# Side-chain swaps in a minibinder for a phage head closure protein

The target was a phage head closure protein from Campylobacter.

Target sequence: MIKDKKISILGYVSTTNEYGEVEKQQQYLLKDVWAYVRQLSAKEAYERAQIQSEAEILFTVNFNEALKDKSLIDYEIKFRGNTYQITGIDYYEFGKRDVKIYAKPKGNNHN

Starting binder sequence: SYSEEELRRLAIEELEEQLRDNEAEEIVEVDPDTVIVRFPDDIIEVELLDVSQRGDTVTARFRIRDPDGDTGENVIEMDLDQ

Folding the sequences together gives this model.
């Protein structure tokens, strides 16, 4: 499918300031990348719920070395002003072309 | 079998079908290999770079561009049902 939408993948890095306090800083893993975006069908959502990896939306992106060997569960996706929690990833197949990222809307909606 | 010109035409038709499935409100062909697409929230340009055929599978590569000039490549595969 054509990747005709732009998304960003980001996380938070914890650092310790000079007072020993833990601070979280937002860090982009990928910024403004092209994705195919699709809502999951009811069947797909049910199947994901059975493995406790709930998802409502699928983001498909090109393979990128930044995604290789990453546990993306700790990362979020920003799309059209909304934030999505990553719940699963099909790390690219043969050919290293597509990466499927399953996500759900983050709890309290951000405006 | 299909000529390159026919393959490029099929690729653009498939691209436009996928864009319509992705909520495109308007698609304007500005030349044989390039469309401008308007979505509710944005506008993009998509350019066909090349096509190739292997057996019954056609592979088309596109360049997508937004108004800020950010680009990306897309690959679409199609079956010819021969």
């Amino acid at each position: 499918m054509i990747k005709d939408k732009k998304i960003s993948i980001l996380g938070y890095v914890s650092t310790t300031n000079e007072y020993g306090e833990v601070e979280k800083q937002q860090q982009y893993l990928l910024k403004d990348v092209w994705a195919y975006v699709r809502q999951l069908s009811a069947k797909e959502a049910y199947e994901r719920a059975q493995i406790q990896s709930e998802a409502e939306i699928l983001f498909t992106v090109n393979f990128n070395e930044a995604l290789k060997d990453k546990s993306l569960i700790d990362y979020e996706i920003k799309f059209r002003g909304n934030t999505y929690q990553i719940t699963g990833i099909d790390y690219y197949e043969f050919g290293k072309r597509d990466v499927k990222i399953y996500a759900k809307p983050k709890g309290n909606n951000h405006n | 079998s299909y000529s390159e010109e026919e393959l490029r035409r099929l690729a653009i038709e498939e691209l436009e079908e996928q864009l319509r499935d992705n909520e495109a409100e308007e698609i304007v062909e500005v030349d044989p290999d390039t469309v401008i697409v308007r979505f509710p929230d944005d506008i993009i340009e998509v350019e066909l770079l090349d096509v190739s055929q292997r057996g019954d599978t056609v592979t088309a590569r596109f360049r997508i561009r937004d108004p800020d000039g950010d680009t990306g490549e897309n690959v679409i595969e199609m079956d010819l049902d021969q």

Every structure and binding effect described here was predicted by computation, not measured.

1. The first candidate combined two binder swaps, Leu15→Asn in the first helix and Asp66→Gly in strand 4. Leu15 had rested against target Ile2, while Asp66 had formed a salt bridge with target Lys6 and touched target Trp34. Predicted binding was much weaker, and the starting design remained the parent, the best design so far. No reliable bound arrangement emerged, and either swap could have been responsible.

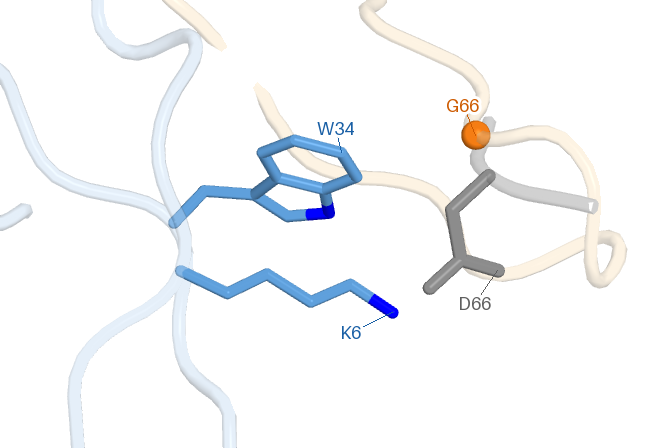
Asp66→Gly is shown with the old residue in gray, the new one in orange, and target Lys6 and Trp34 in blue. Here and below, any dashes link polar atoms that lie close in one sampled model; some don't hold up in repeat predictions, and the text doesn't count them.

2. Glu23→Asp, in a loop, came with Asp70→Asn in strand 5. Glu23 had paired with target Arg80, and Asp70 with target Lys6, close to the like charge of target Asp32. Predicted binding was about the same, so the parent stayed. Asp23 bridged to target Lys5 and Arg80, while Asn70 only grazed the target. Losing an attraction and a repulsion together may have evened out.

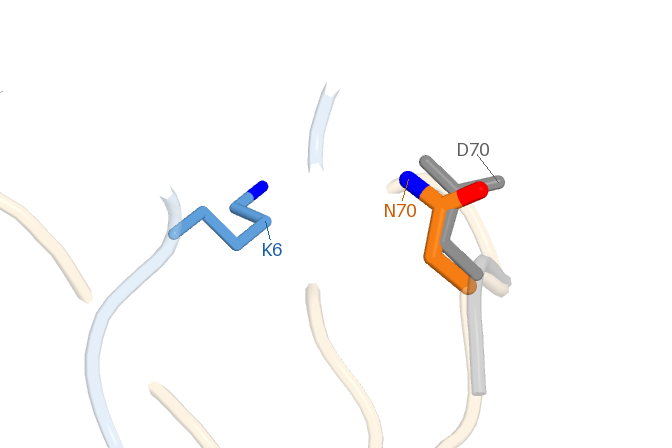
Asp70→Asn is shown beside target Lys6.

3. Asp66→Thr alone replaced the acid lying against target Lys6 and Trp34. This candidate was a far poorer predicted binder and could not be placed on the target with confidence. Threonine is uncharged and branches near the backbone, so the salt bridge, the shape of aspartate or both probably mattered.

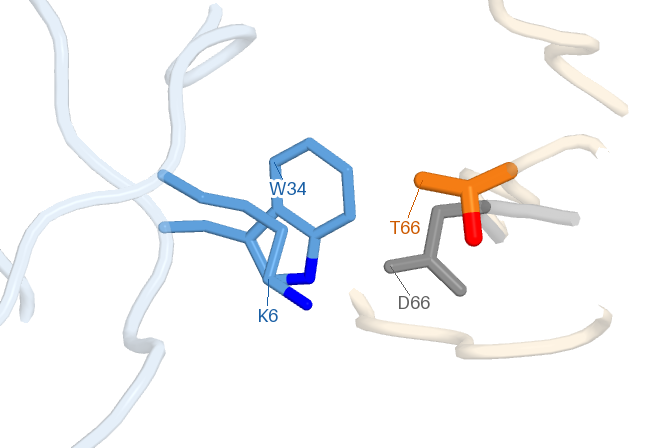
Asp66→Thr appears with target Lys6 and Trp34.

4. Leu19→Trp and Asn22→Phe changed two helix residues that had touched target Asp4. Asn22 had also hydrogen-bonded to that acid, leaned on target Tyr36 and bonded through its backbone to target Lys5. Predicted binding became much weaker. The model gave no dependable complex, perhaps because two large rings crowded the site and phenylalanine could not supply the side-chain hydrogen bond.

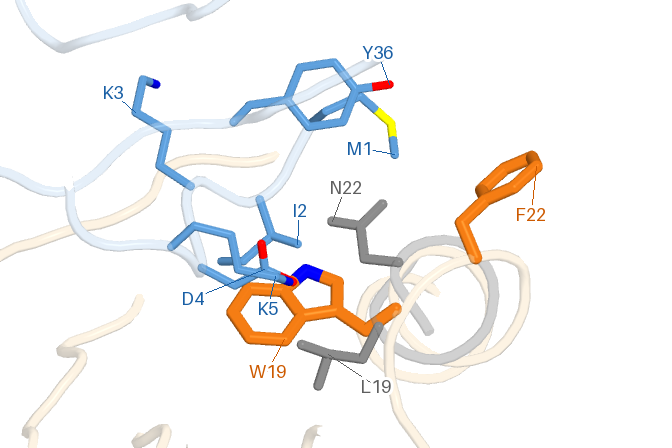
Leu19→Trp and Asn22→Phe are overlaid on the parent's pose near target Met1 through Lys5 and Tyr36.

5. Leu15→Lys was paired with Thr71→Leu in strand 5. Leu15 had contacted target Ile2, whereas Thr71 had only brushed target Trp34. The result was a much poorer predicted binder, with no trustworthy placement. As in candidate 1, a polar residue at position 15 may have disrupted hydrophobic packing, although neither candidate isolated that change.

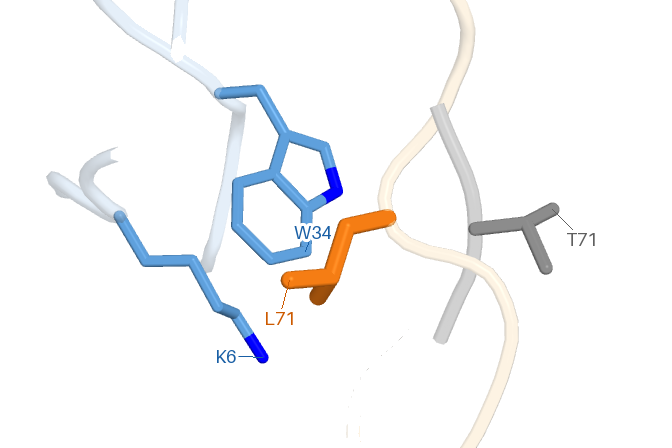
Thr71→Leu is overlaid on the parent's pose beside target Lys6 and Trp34.

6. Gly72→Asp added a side chain in strand 5, where glycine had scarcely reached target Trp34. Predicted binding was stronger, and this candidate became the parent. Asp72 lay against that tryptophan and hydrogen-bonded to target Asn62, and binder Asp70 gained a hydrogen bond to the tryptophan too. These additions apparently outweighed the loss of helix contacts with target Met1 and Ile2.

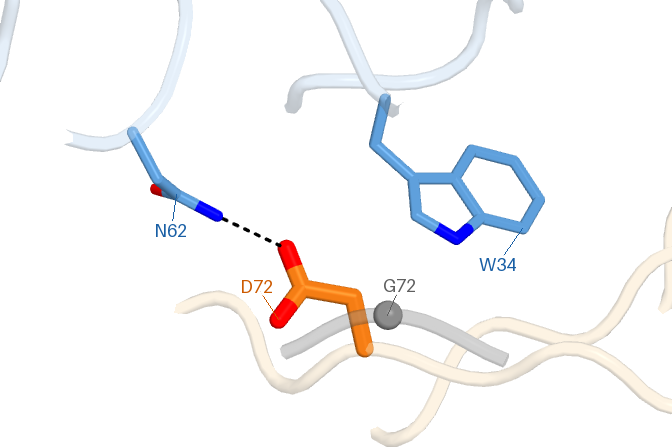
Gly72→Asp is drawn with target Trp34 and Asn62.

7. Ile64→Ser in strand 4 accompanied Asp72→Met. Ile64 had sat against target Asp4 and Trp34, and Asp72 had engaged target Trp34 and Asn62. The pair made predicted binding far weaker. Ser64 kept only the tryptophan contact, while Met72 touched target Lys3 and Trp34 but lacked the hydrogen bond. Several helix contacts also disappeared, suggesting a looser fit overall.

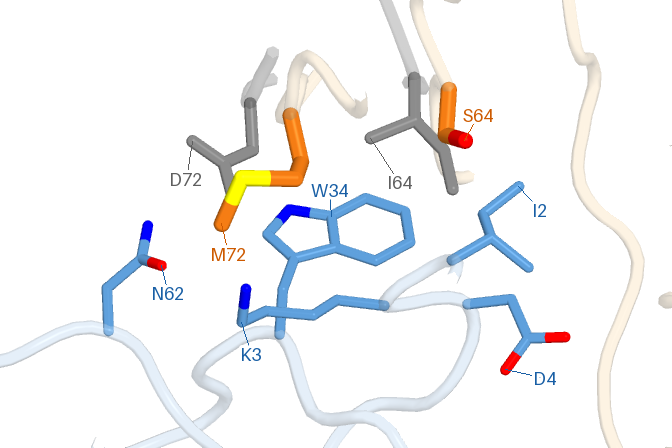
Ile64→Ser and Asp72→Met appear among target Ile2, Lys3, Asp4, Trp34 and Asn62.

8. Asp66→Thr and Asp70→Gly replaced two acids that had each bridged to target Lys6 and contacted target Trp34. This was a much poorer predicted binder, and its position on the target was uncertain. Removing both partners of the lysine was a plausible cause, though Asp66→Thr had been damaging by itself in candidate 3.

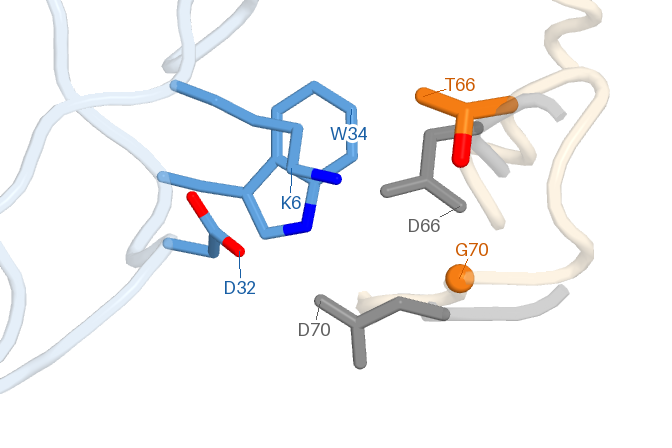
Asp66→Thr and Asp70→Gly are shown with target Lys6, Asp32 and Trp34.

9. Leu19→Phe altered a helix residue that had nestled against target Ile2 and Asp4. Predicted binding was weaker. The ring kept both contacts, but binder Gln18 lost its hydrogen bond to the backbone of target Ile2, and binder Asn22 traded its bond to target Asp4 for one to the backbone of target Val37. The extra bulk probably shifted the helix.

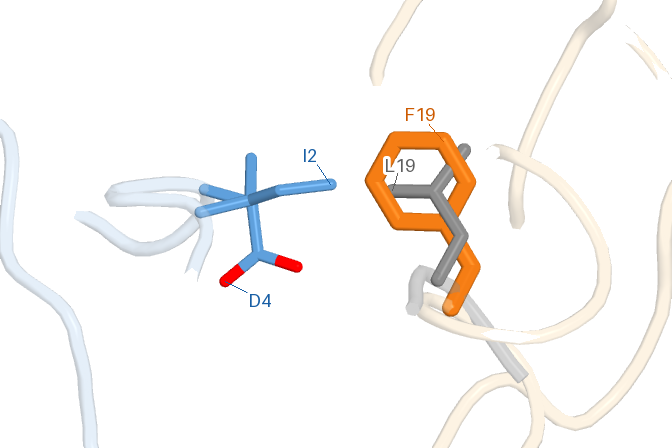
Leu19→Phe is drawn beside target Ile2 and Asp4.

10. Glu23→Arg changed the loop residue that had formed a salt bridge with target Arg80. Much weaker predicted binding followed. Arg23 found no lasting partner, and binder Asn22 lost its backbone hydrogen bond to target Lys5. A positive side chain was probably repelled by this basic patch.

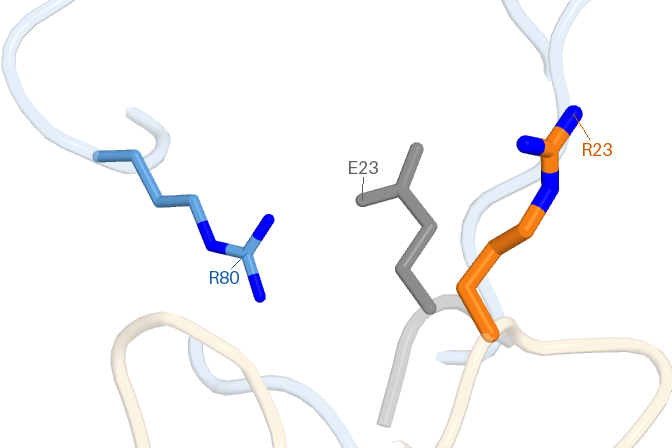
Glu23→Arg appears with target Arg80.

11. Pro40→Glu replaced a loop proline that had made only glancing contact with target Arg80. The candidate was a poorer predicted binder. Glu40 formed no steady contact, and binder Leu19 no longer rested on target Ile2. The loop may have given up proline's rigidity without gaining an interaction.

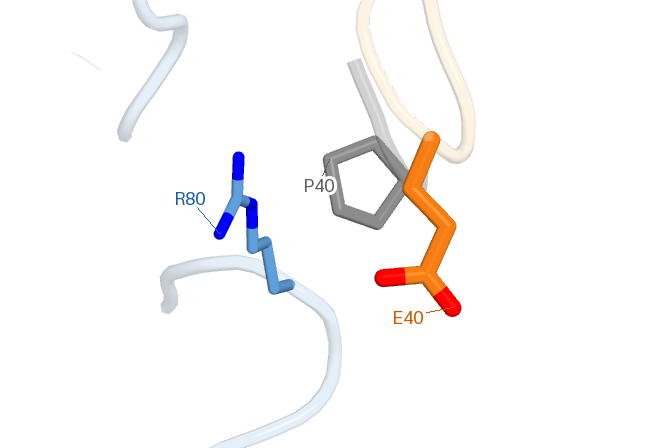
Pro40→Glu is shown with target Arg80.

12. Glu23→Asp was combined with Val46→Leu in strand 3. Glu23 had paired with target Arg80, and Val46 had hardly reached target Ile2. Predicted binding was essentially unchanged, and neither swap was kept. Asp23 preserved the salt bridge and Leu46 stayed peripheral. Together with candidate 2, this suggested that either acid could serve at position 23.

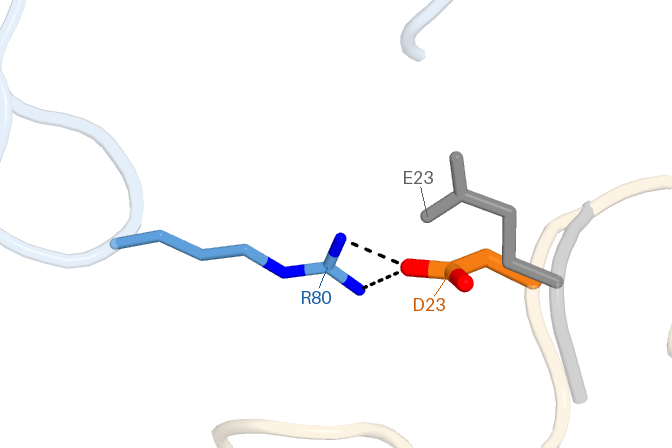
Glu23→Asp is drawn beside target Arg80.

13. Asp42→Arg in strand 3 came with Asn74→Gln in strand 5. Asp42 had skimmed target Lys6, while Asn74 had touched target Ile2 and hydrogen-bonded to the backbone of target Lys3. This better predicted binder became the parent. Gln74 kept the hydrogen bond and lay against target Lys3, and binder Arg42 and Asp66 both settled against target Lys6. Closer packing may have offset placing arginine near lysine, but neither swap was tested alone.

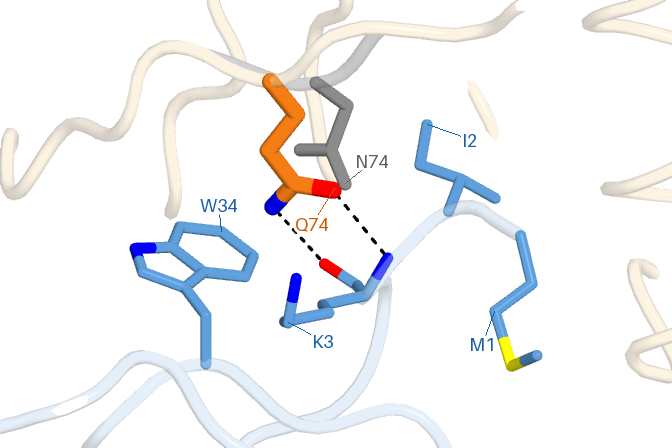
Asn74→Gln appears with target Met1, Ile2, Lys3 and Trp34.

14. Leu19→Phe was tried with Gln74→Val. Leu19 had contacted target Asp4, and Gln74 had held target Lys3 through packing and a bond to its backbone. Predicted binding was far weaker, and no convincing complex formed. Valine's side chain cannot hydrogen-bond, which may have compounded the cost already seen for Phe19.

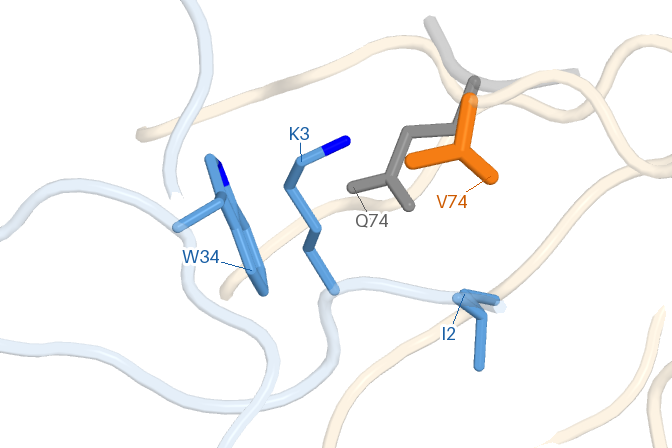
Gln74→Val is overlaid on the parent's pose near target Ile2, Lys3 and Trp34.

15. Ile64→Leu and Asp72→Asn changed two neighbors of target Trp34. Ile64 had also touched target Asp4, and Asp72 had hydrogen-bonded to target Asn62. Predicted binding stayed about level, so the parent was retained. Leu64 additionally reached target Ile2, while Asn72 remained on the tryptophan but lost the hydrogen bond. The gain and loss may have canceled.

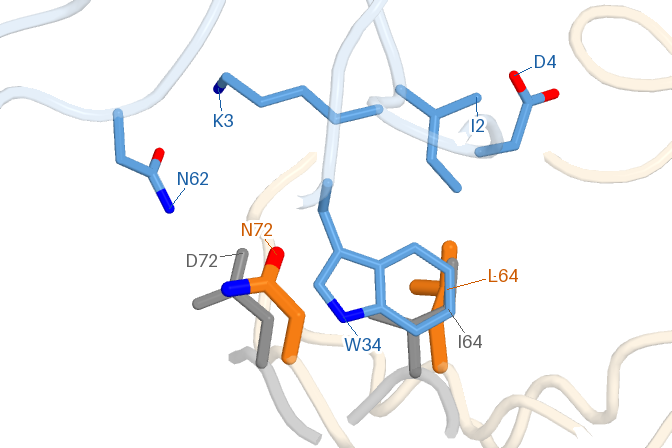
Ile64→Leu and Asp72→Asn are shown among target Ile2, Lys3, Asp4, Trp34 and Asn62.

16. Asp66→Glu accompanied Ile76→Val in strand 5. Asp66 had bridged to target Lys6 and lain against both it and target Trp34, while Ile76 had only grazed target Ile2. The candidate was a far poorer predicted binder. Glu66 kept the salt bridge and Val76 contacted target Ile2, so the local contacts did little to explain this. Binder Asn22 lost its hold on target Asp4 and Tyr36, possibly reflecting a wider shift.

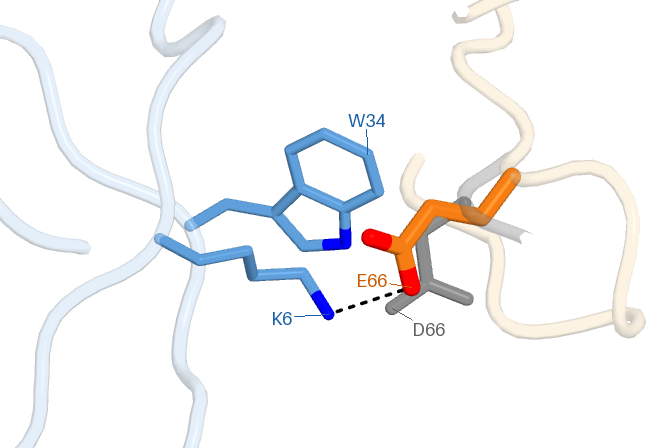
Asp66→Glu is drawn with target Lys6 and Trp34.

17. Pro40→Glu and Ile64→Leu were made together. Pro40 had brushed target Arg80, and Ile64 had rested on target Asp4 and Trp34. Predicted binding was stronger, and both swaps passed into the new parent. Glu40 now formed a salt bridge with target Arg80, and Leu64 added target Ile2 to the existing contacts. Glu40 had done poorly alone on an earlier parent, so its value may have depended on its surroundings, and neither swap could take sole credit.

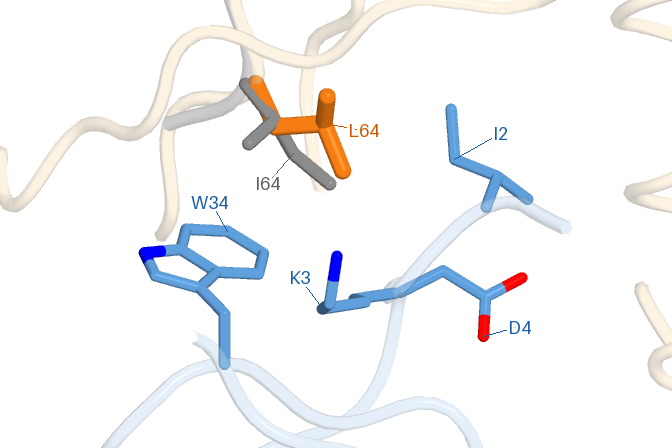
Ile64→Leu appears with target Ile2, Lys3, Asp4 and Trp34.

18. Gln18→Ile in the helix was paired with Asp66→Glu. Gln18 had hydrogen-bonded to the backbone of target Ile2, and Asp66 had bridged to target Lys6 beside target Trp34. Predicted binding came out weaker, and the parent stood. Ile18 offered only packing against target Ile2, while Glu66 touched both its neighbors without forming the salt bridge. Either lost polar interaction could have contributed.

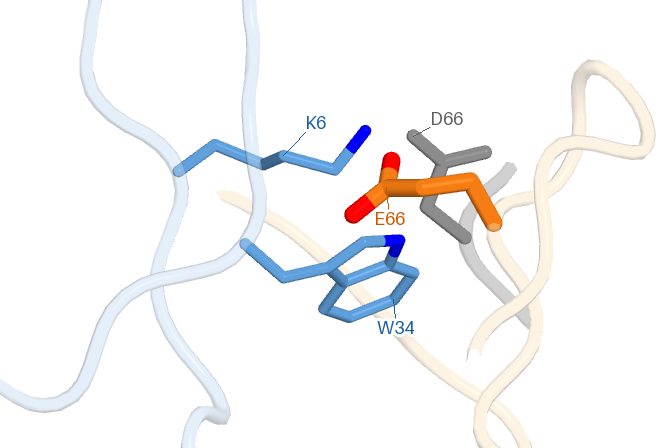
Asp66→Glu is shown beside target Lys6 and Trp34.

The best design was candidate 17, which carried Pro40→Glu, Asp42→Arg, Ile64→Leu, Gly72→Asp and Asn74→Gln. It was a far better predicted binder than the starting design, with a confidently modeled interface.

Final binder sequence: SYSEEELRRLAIEELEEQLRDNEAEEIVEVDPDTVIVRFEDRIIEVELLDVSQRGDTVTARFRLRDPDGDTDEQVIEMDLDQ

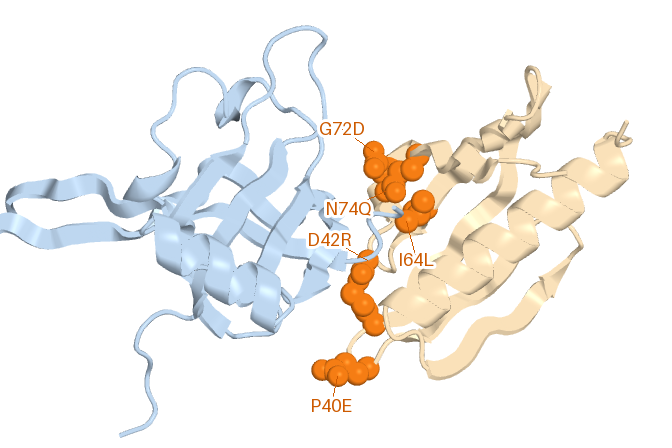
The final complex is shown with the target in pale blue, the binder in pale orange and the side chains that differ from the start as orange spheres.

The predictions favored acids facing the target's basic residues: binder Asp66 and Asp70 at target Lys6, and binder Glu40 and Asp41 at target Arg80, although Glu40 made its bridge only in the later background. Around target Trp34 they favored aliphatic packing from binder Ile44 and Leu64, along with Asp72, which also bonded to target Asn62. The target's N-terminal stretch was held by hydrogen bonds from the binder amides Gln18, Asn22 and Gln74, supported by binder Leu19, Phe39 and Arg42.

Single swaps argued against threonine at binder position 66, arginine at 23 and phenylalanine at 19. Every candidate that replaced Asp66 was a poorer predicted binder, even with glutamate. On the less direct evidence of paired swaps, the predictions also disfavored polar residues at binder positions 15 and 64, and hydrophobic replacements for the amides at 18, 22 and 74.